# Fitting a minibinder to a sugar phosphate isomerase/epimerase

A site that mixes charged and nonpolar groups poses a double problem: a binder must cover the greasy surfaces while repaying polar groups for the water they lose. Here the target was a sugar phosphate isomerase/epimerase from Paenibacillus, and the binder had 77 residues. All structures and outcomes were computed, with each design judged at its modelled interface, and none was measured.

Target sequence: MASNFHLNDGSSRPPRMEIQQSWWAMIGLGENGREWTMEEKFEKIAEAGFTGISATMPSEQDYAQWHRLLDKHQFSFSTIAFPANVKDMLDTLEAARKFGRVQYINSQVMDAFVIGDEAVQLLEGLLEASSEAGIPQFIETHRGRITQDLLRTTEYVRALPQLKLIIDLSHYVVGGELDGTHSRSEEEFEILLQRTAGIHGRISNGEQVQVDMVNGGHPMIKHFKRWWRKGMGNWYANAAPGDILSFIPELGPPGYAITRVAENGREVETTDRWQEALLLKQIAEELWEEVVAEASNPQAIR

Starting binder and first baseline: MDIDYLYSFLRRYEEALEASDDDDGDDPDREAQRELLRELAHLIQQLDRLGDDDNPGLRHFLRSMIRALMYQIRRSR

Co-folded model of the target and the binder:
Amino acid sequence: MASNFHLNDGSSRPPRMEIQQSWWAMIGLGENGREWTMEEKFEKIAEAGFTGISATMPSEQDYAQWHRLLDKHQFSFSTIAFPANVKDMLDTLEAARKFGRVQYINSQVMDAFVIGDEAVQLLEGLLEASSEAGIPQFIETHRGRITQDLLRTTEYVRALPQLKLIIDLSHYVVGGELDGTHSRSEEEFEILLQRTAGIHGRISNGEQVQVDMVNGGHPMIKHFKRWWRKGMGNWYANAAPGDILSFIPELGPPGYAITRVAENGREVETTDRWQEALLLKQIAEELWEEVVAEASNPQAIR
Amino acid sequence: MDIDYLYSFLRRYEEALEASDDDDGDDPDREAQRELLRELAHLIQQLDRLGDDDNPGLRHFLRSMIRALMYQIRRSR
């Protein structure tokens, strides 16, 4: 089970970060009042310097189109799954094997009514299945899932040394009504950040799960950057050649995105999610450079 | 969100797209609309196959996706 702690590409390259774009986050993005086509979205993602895409598993009739576009741009692919039980994970693993390009599975598991030992047993069964199939699986921190809140999730990682996380702290920030530093929350964040396998980039203000980043000026950005940096550093400290850390700007469409009613009566988004995804990519790249630099000079104080 | 309503929405917009000019070679507006409708159809089918108590996280995700796609489909008319 220890062999599934890090995503590894089998190369001798130094540990690196890859930044994928969320396909979910591309919904509604376009120009001149028209959403981009799938091909146009792939071109925009490639032009921006992303190296892959995160998406739910395509249906089989779409495999050829996905393969062509992923191969054309040399994109990696990670998939999002919603297993309720081990059978669902086995089905996901079979689809991933048939599709053939899945780097790792990001699982949002069941709901918050599965708790305690039952939750630990479910998570263990899911991780055993993916380990036997040879496909890495990481569990996302997410409201409304088995990982709904901070305290239960820290108990799960204590019980399961093999449990690695896709870190999305926006769900805990909104769920805990956090608007800055809170010592008890920081203690639990520290525990979870030691289990970082990937990071989803989104800023919450403690009232909304996703808010305008104000071109990097939102007061909460410094806290999310500090947490992401810690997760990156914890990951890097134990990384080996060929290991890959995944960072994904994950700015969801309306529901997550805040809207207003324009003068013409239409609902419109209040932010440019594409430009904010590019800003998150830049932030992640800067944080990564700092983490690598600090590892080379541990006498530096941050 | 009523499943019959969702299928009715899908049919209405599929019929509207098919009723327009058939020469859609390099027309990106028609291609984008076609892609949205195909994805919507897949999501409605997935939601329809879930029981009311099955996999609440997936159910919520599917509903949110469907709302987002329906919104975009309406705006492109």

## 1. A32E and E35D

In the binder's second helix, Ala32 grazed target Glu35 and Thr37, while binder Glu35 lay against target Thr37 and Met38, hydrogen-bonding to the latter's backbone. The pair was expected to reduce affinity greatly. Asp35 made no lasting contact, and binder Asp29 and Glu31 lost theirs. Glu32 bonded to the backbone of target Glu35 but approached its negative charge, possibly displacing the helix.

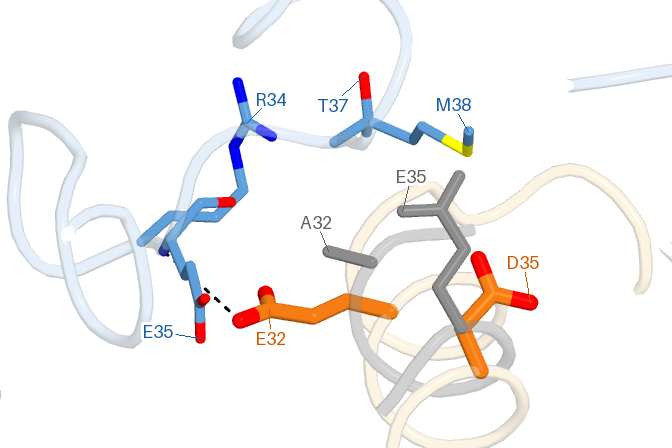
A32E and E35D near target Glu35, Thr37 and Met38, with old side chains gray, new ones orange and target residues blue. Here and below, any dashes link polar atoms that lie close in one sampled model; the discussion ignores those that don't recur across predictions.

## 2. E35A and R75E

Binder Glu35 again changed, together with third-helix Arg75, which bonded to target Glu267's backbone near the like-charged Arg266. This design came out far behind in the prediction. Glu75 formed a salt bridge with target Arg266, but Ala35 held nothing steadily, suggesting that the lost grip on target Met38 mattered more.

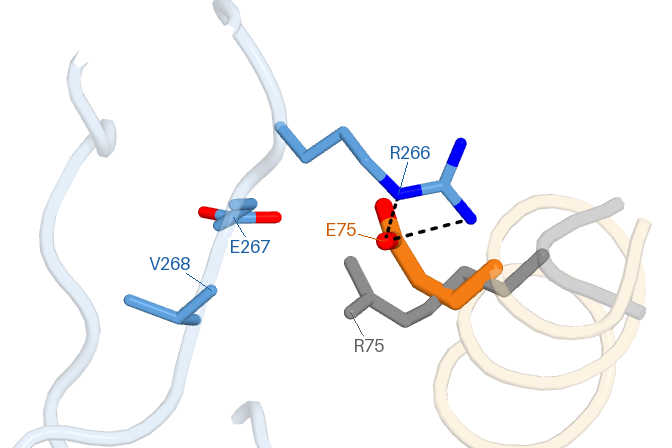
R75E beside target Arg266, Glu267 and Val268.

## 3. L58Q and Q72K

In the binder's third helix, Leu58 rested on target Phe82 and Gln72 on target Gly28. The result was a much poorer predicted binder. No reliable pose emerged, so contacts could not explain it, although a polar amide against an aromatic ring was one plausible liability.

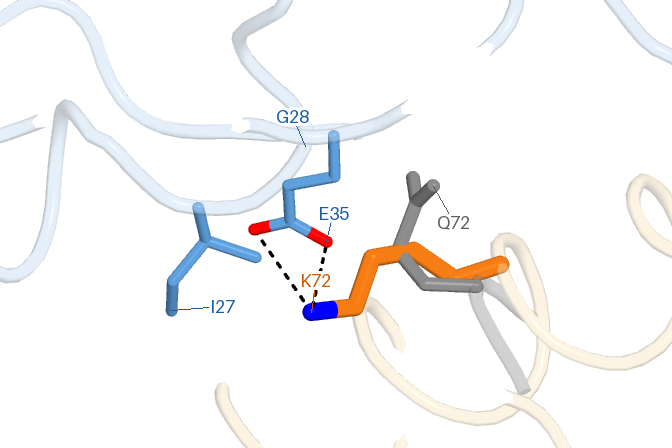
Q72K near target Ile27, Gly28 and Glu35.

## 4. G57K and F61Y

Binder Gly57 skimmed target Phe82, Met110 and Arg145, while Phe61 pressed against target Thr56 and Phe82. Predicted binding was essentially unchanged. Tyr61 preserved the ring and its partners. Lys57 reached target Asp111, Gly144 and Arg145, the last perhaps offsetting any gain through repulsion.

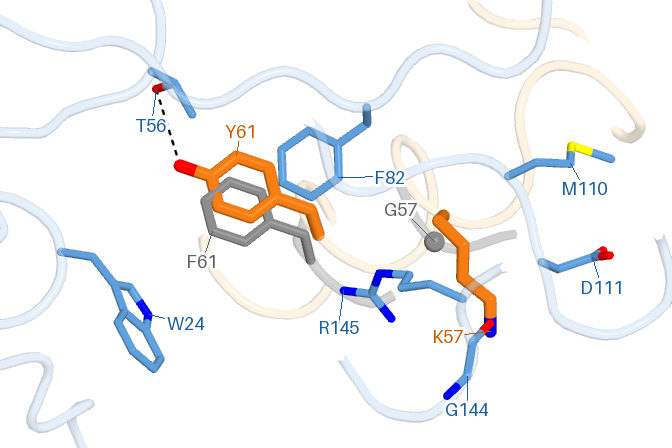
G57K and F61Y among target Thr56, Phe82, Asp111 and Arg145.

## 5. P28L and H42Y

In the binder's second helix, Pro28 leaned on target Arg34, and His42 scarcely reached target Ser59. These substitutions were predicted to boost binding, and both entered the baseline. Leu28 stayed against Arg34, Tyr42 settled onto Ser59, and binder Leu69 gained target Ile27. Fuller packing probably helped, though neither substitution was tested alone.

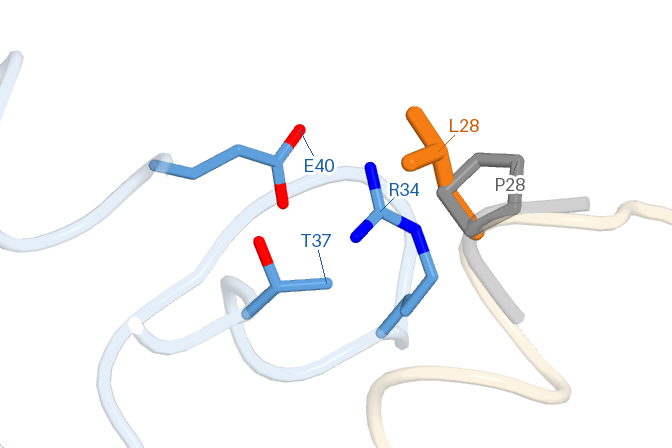
P28L beside target Arg34, Thr37 and Glu40.

## 6. D26Q and Y42M

Asp26, in a binder loop, brushed target Arg34, and Tyr42 covered target Ser59. The design was far inferior by the score. Gln26 found no stable partner, Met42 only skimmed target Ser59, Gln61 and Asp62, and binder Glu35 stopped packing against target Met38. Losing either the charge or the flat ring could have been responsible.

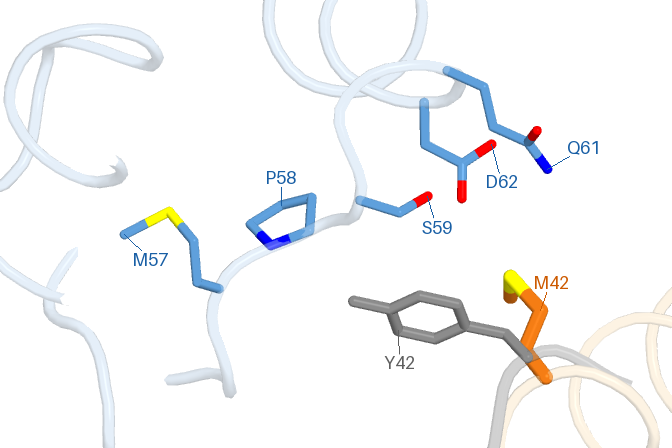
Y42M near target Ser59, Gln61 and Asp62.

## 7. D26N and F61L

Binder Asp26, at the fringe of target Arg34, changed alongside Phe61, which contacted target Thr56 and Phe82. The pair was predicted to diminish binding sharply. Asn26 made no steady contact, and Leu61 kept Phe82 but traded Thr56 for target Trp24. Binder Asn55, Pro56 and Leu69 also lost packing partners, suggesting a shift along the third helix.

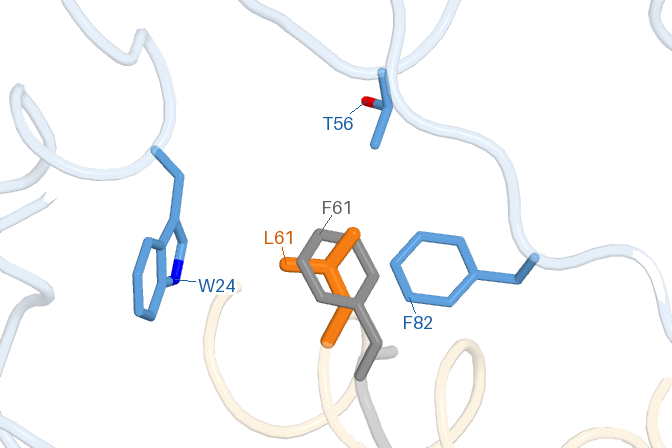
F61L among target Trp24, Thr56 and Phe82.

## 8. D26Y and F61M

The same binder residues changed again: Asp26 near target Arg34, and Phe61 against target Thr56 and Phe82. In the prediction, this design fell far behind. Tyr26 engaged nothing consistently, and Met61 exchanged Thr56 for target Trp24, which binder Met65 lost. Position 61 may have needed a ring, but both nonaromatic replacements coincided with removal of Asp26's charge.

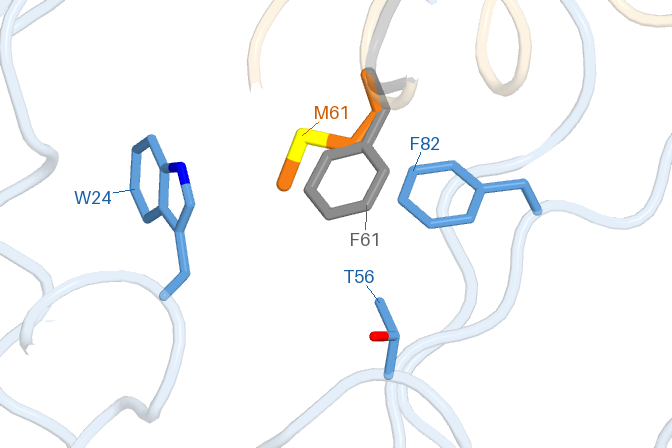
F61M among target Trp24, Thr56 and Phe82.

## 9. D29S and G57P

Binder Asp29 lay against target Arg34, and Gly57 lightly touched target Phe82, Met110 and Arg145. Expected affinity hardly moved. Ser29 retained the Arg34 contact, and Pro57 packed against Met110 and Arg145. Both positions appeared tolerant, with added contact at 57 again bringing no evident benefit.

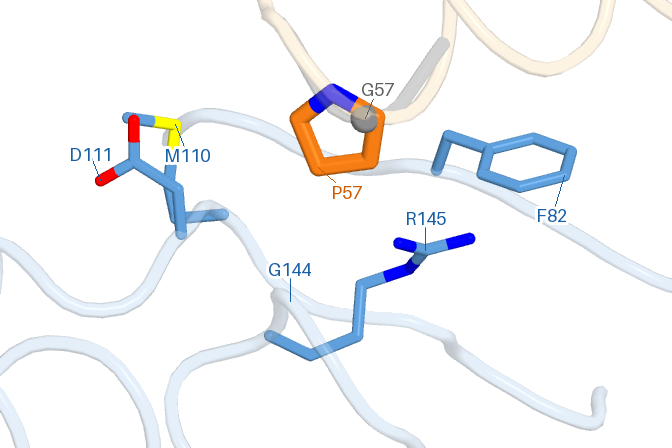
G57P near target Phe82, Met110 and Arg145.

## 10. R38M and R75L

Binder Arg38 formed a salt bridge with target Asp62, whereas Arg75 sat near the positive charge of target Arg266. The substitutions were expected to reduce affinity. Leu75 packed against Arg266 and bonded to it through the backbone, but Met38 merely grazed target Gln61. The missing salt bridge probably outweighed any relief from repulsion.

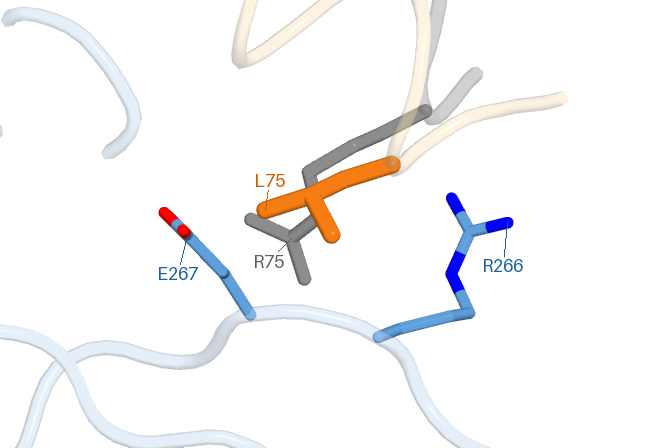
R75L beside target Arg266 and Glu267.

## 11. L58F and Q72A

Binder Leu58 contacted target Phe82, and Gln72 lay over target Gly28. This was a better predicted binder and became the baseline. Phe58 placed a ring against Phe82, while Ala72 only brushed target Ile27, Gly28 and Glu35. Binder Ala32 and Leu36 gained packing on target Thr37 and Glu35, respectively. Aromatic contact, a closer fit allowed by alanine, or both could explain the gain.

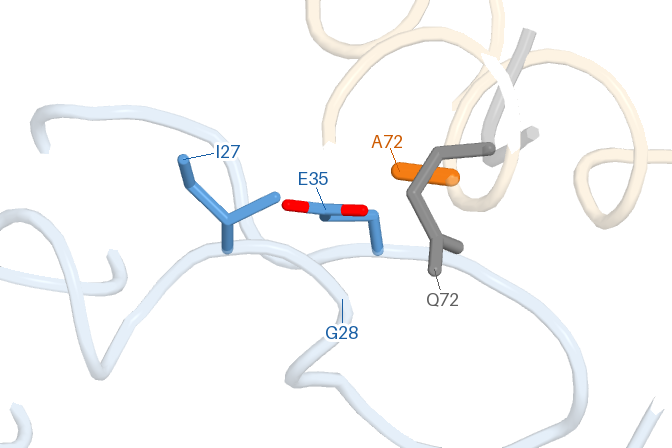
Q72A near target Ile27, Gly28 and Glu35.

## 12. Y71M and S76N

Binder Tyr71 lay against target Pro254, Glu267 and Glu269, hydrogen-bonding to the last, and Ser76 skimmed target Gly33. The design was level with the baseline by the score. Met71 kept Pro254 and Glu267, while Asn76 remained peripheral. The bond to Glu269 therefore seemed dispensable.

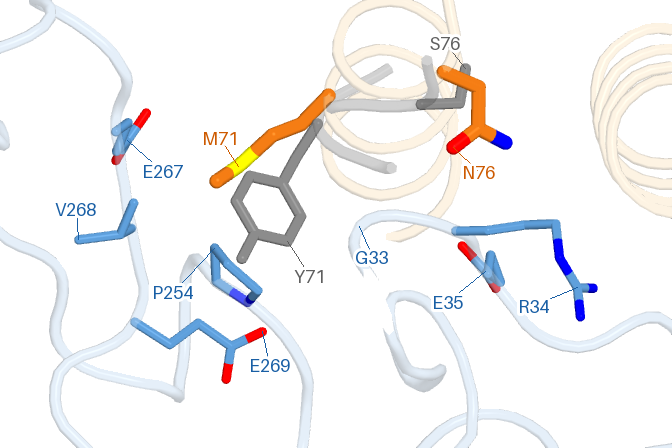
Y71M and S76N near target Gly33, Pro254, Glu267 and Glu269.

## 13. Y71M and R75A

Binder Tyr71, spanning target Pro254, Glu267 and Glu269, now changed with Arg75, which in this baseline bonded to target Gly28's backbone. Predicted binding stayed about the same. Met71 packed as in design 12, and Ala75 scarcely touched target Gly33 and Arg266, suggesting that the arginine contributed little overall.

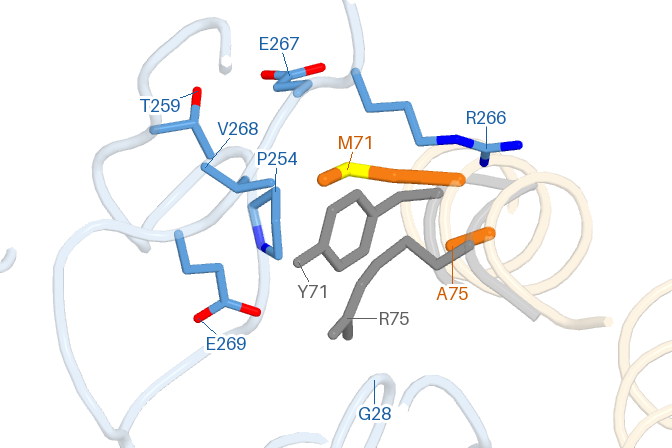
Y71M and R75A near target Gly28, Pro254, Arg266 and Glu267.

## 14. N55I and Y71E

Binder loop residue Asn55 bonded to target Phe82's backbone and touched Ala84, while Tyr71 covered target Pro254, Glu267 and Glu269. The pair was predicted to diminish binding. Ile55 packed on target Ala84 and Met110, but its side chain could not hydrogen-bond. Glu71 kept only a glancing contact with Glu267, perhaps repelled by the target's glutamates. Either loss could have mattered.

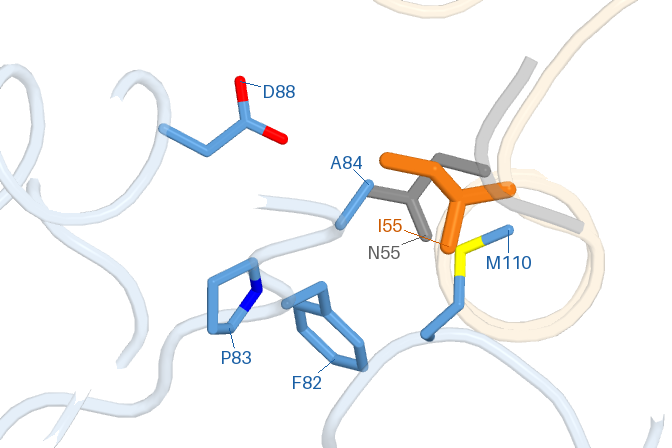
N55I near target Phe82, Ala84 and Met110.

## 15. S8D and M65E

Ser8, in the binder's first helix, had no regular target partner, whereas Met65 rested on target Trp24 and Ile27. The prediction showed no appreciable change. Asp8 stayed clear, and Glu65 kept both contacts, possibly packing through its methylene groups while its charge remained solvated.

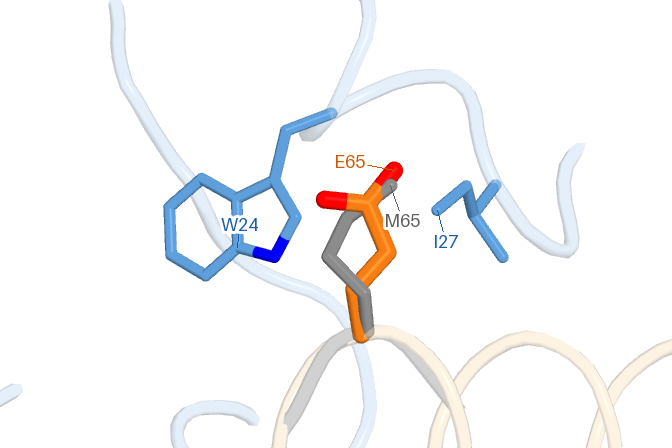
M65E beside target Trp24 and Ile27.

## 16. E35D and S76N

Binder Glu35 contacted target Thr37 and Met38, and Ser76 grazed target Gly33. The design came out about even in the prediction. Asn76 stayed marginal, while Asp35 lost Thr37 but kept its packing and backbone hydrogen bond with Met38. The shorter acid could thus serve, pointing to A32E or the different baseline as the source of design 1's loss.

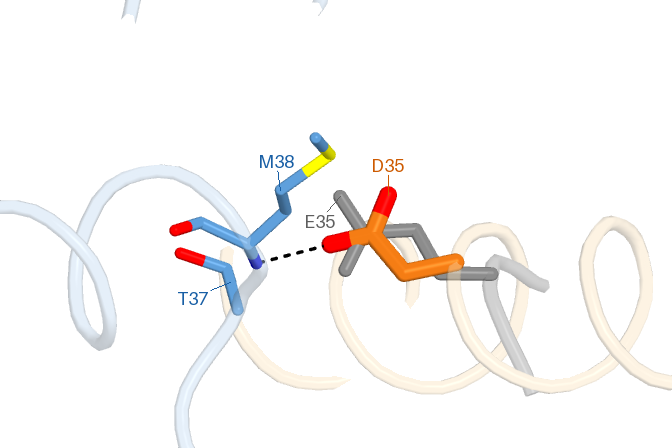
E35D beside target Thr37 and Met38.

## What the site favored

Design 11 was the best overall. Carrying P28L, H42Y, L58F and Q72A, it was a far better predicted binder than the start, with a confidently modelled interface.

Final sequence: MDIDYLYSFLRRYEEALEASDDDDGDDLDREAQRELLRELAYLIQQLDRLGDDDNPGFRHFLRSMIRALMYAIRRSR

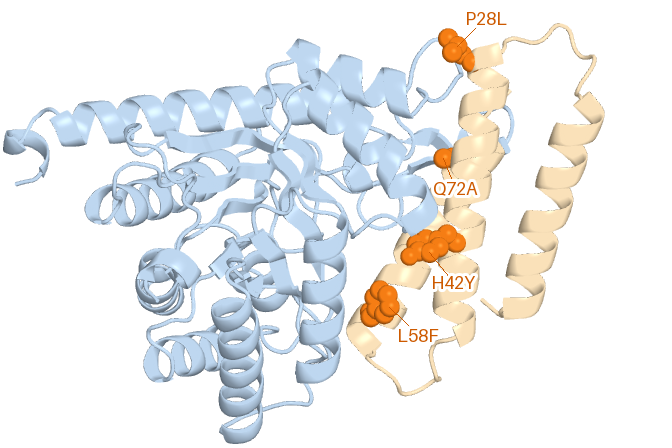
The final complex, with the target pale blue, the binder pale orange and side chains that differ from the start as orange spheres.

Because substitutions came in pairs, single-position preferences remained inferences. Along the binder's third helix, the predictions favored aromatic rings at 58 and 61 against target Phe82, preceded by Asn55 bonding to that residue's backbone. They also favored a small residue at 72 near target Gly28, and Tyr or Met at 71 over target Pro254. Along the second helix, they favored Leu28 against target Arg34, an acid at 35 bonding to target Met38's backbone, Arg38 near target Asp62, and Tyr42 on target Ser59.

Binder positions 8, 29, 57, 65, 75 and 76 tolerated at least some change. The predictions argued against acids at 32 and 71, close to target glutamates, and against removing hydrogen-bonding groups at 35 and 55. They also cautioned against glutamine at 58, lysine at 72, and giving up the charge at 26 or the rings at 42 and 61.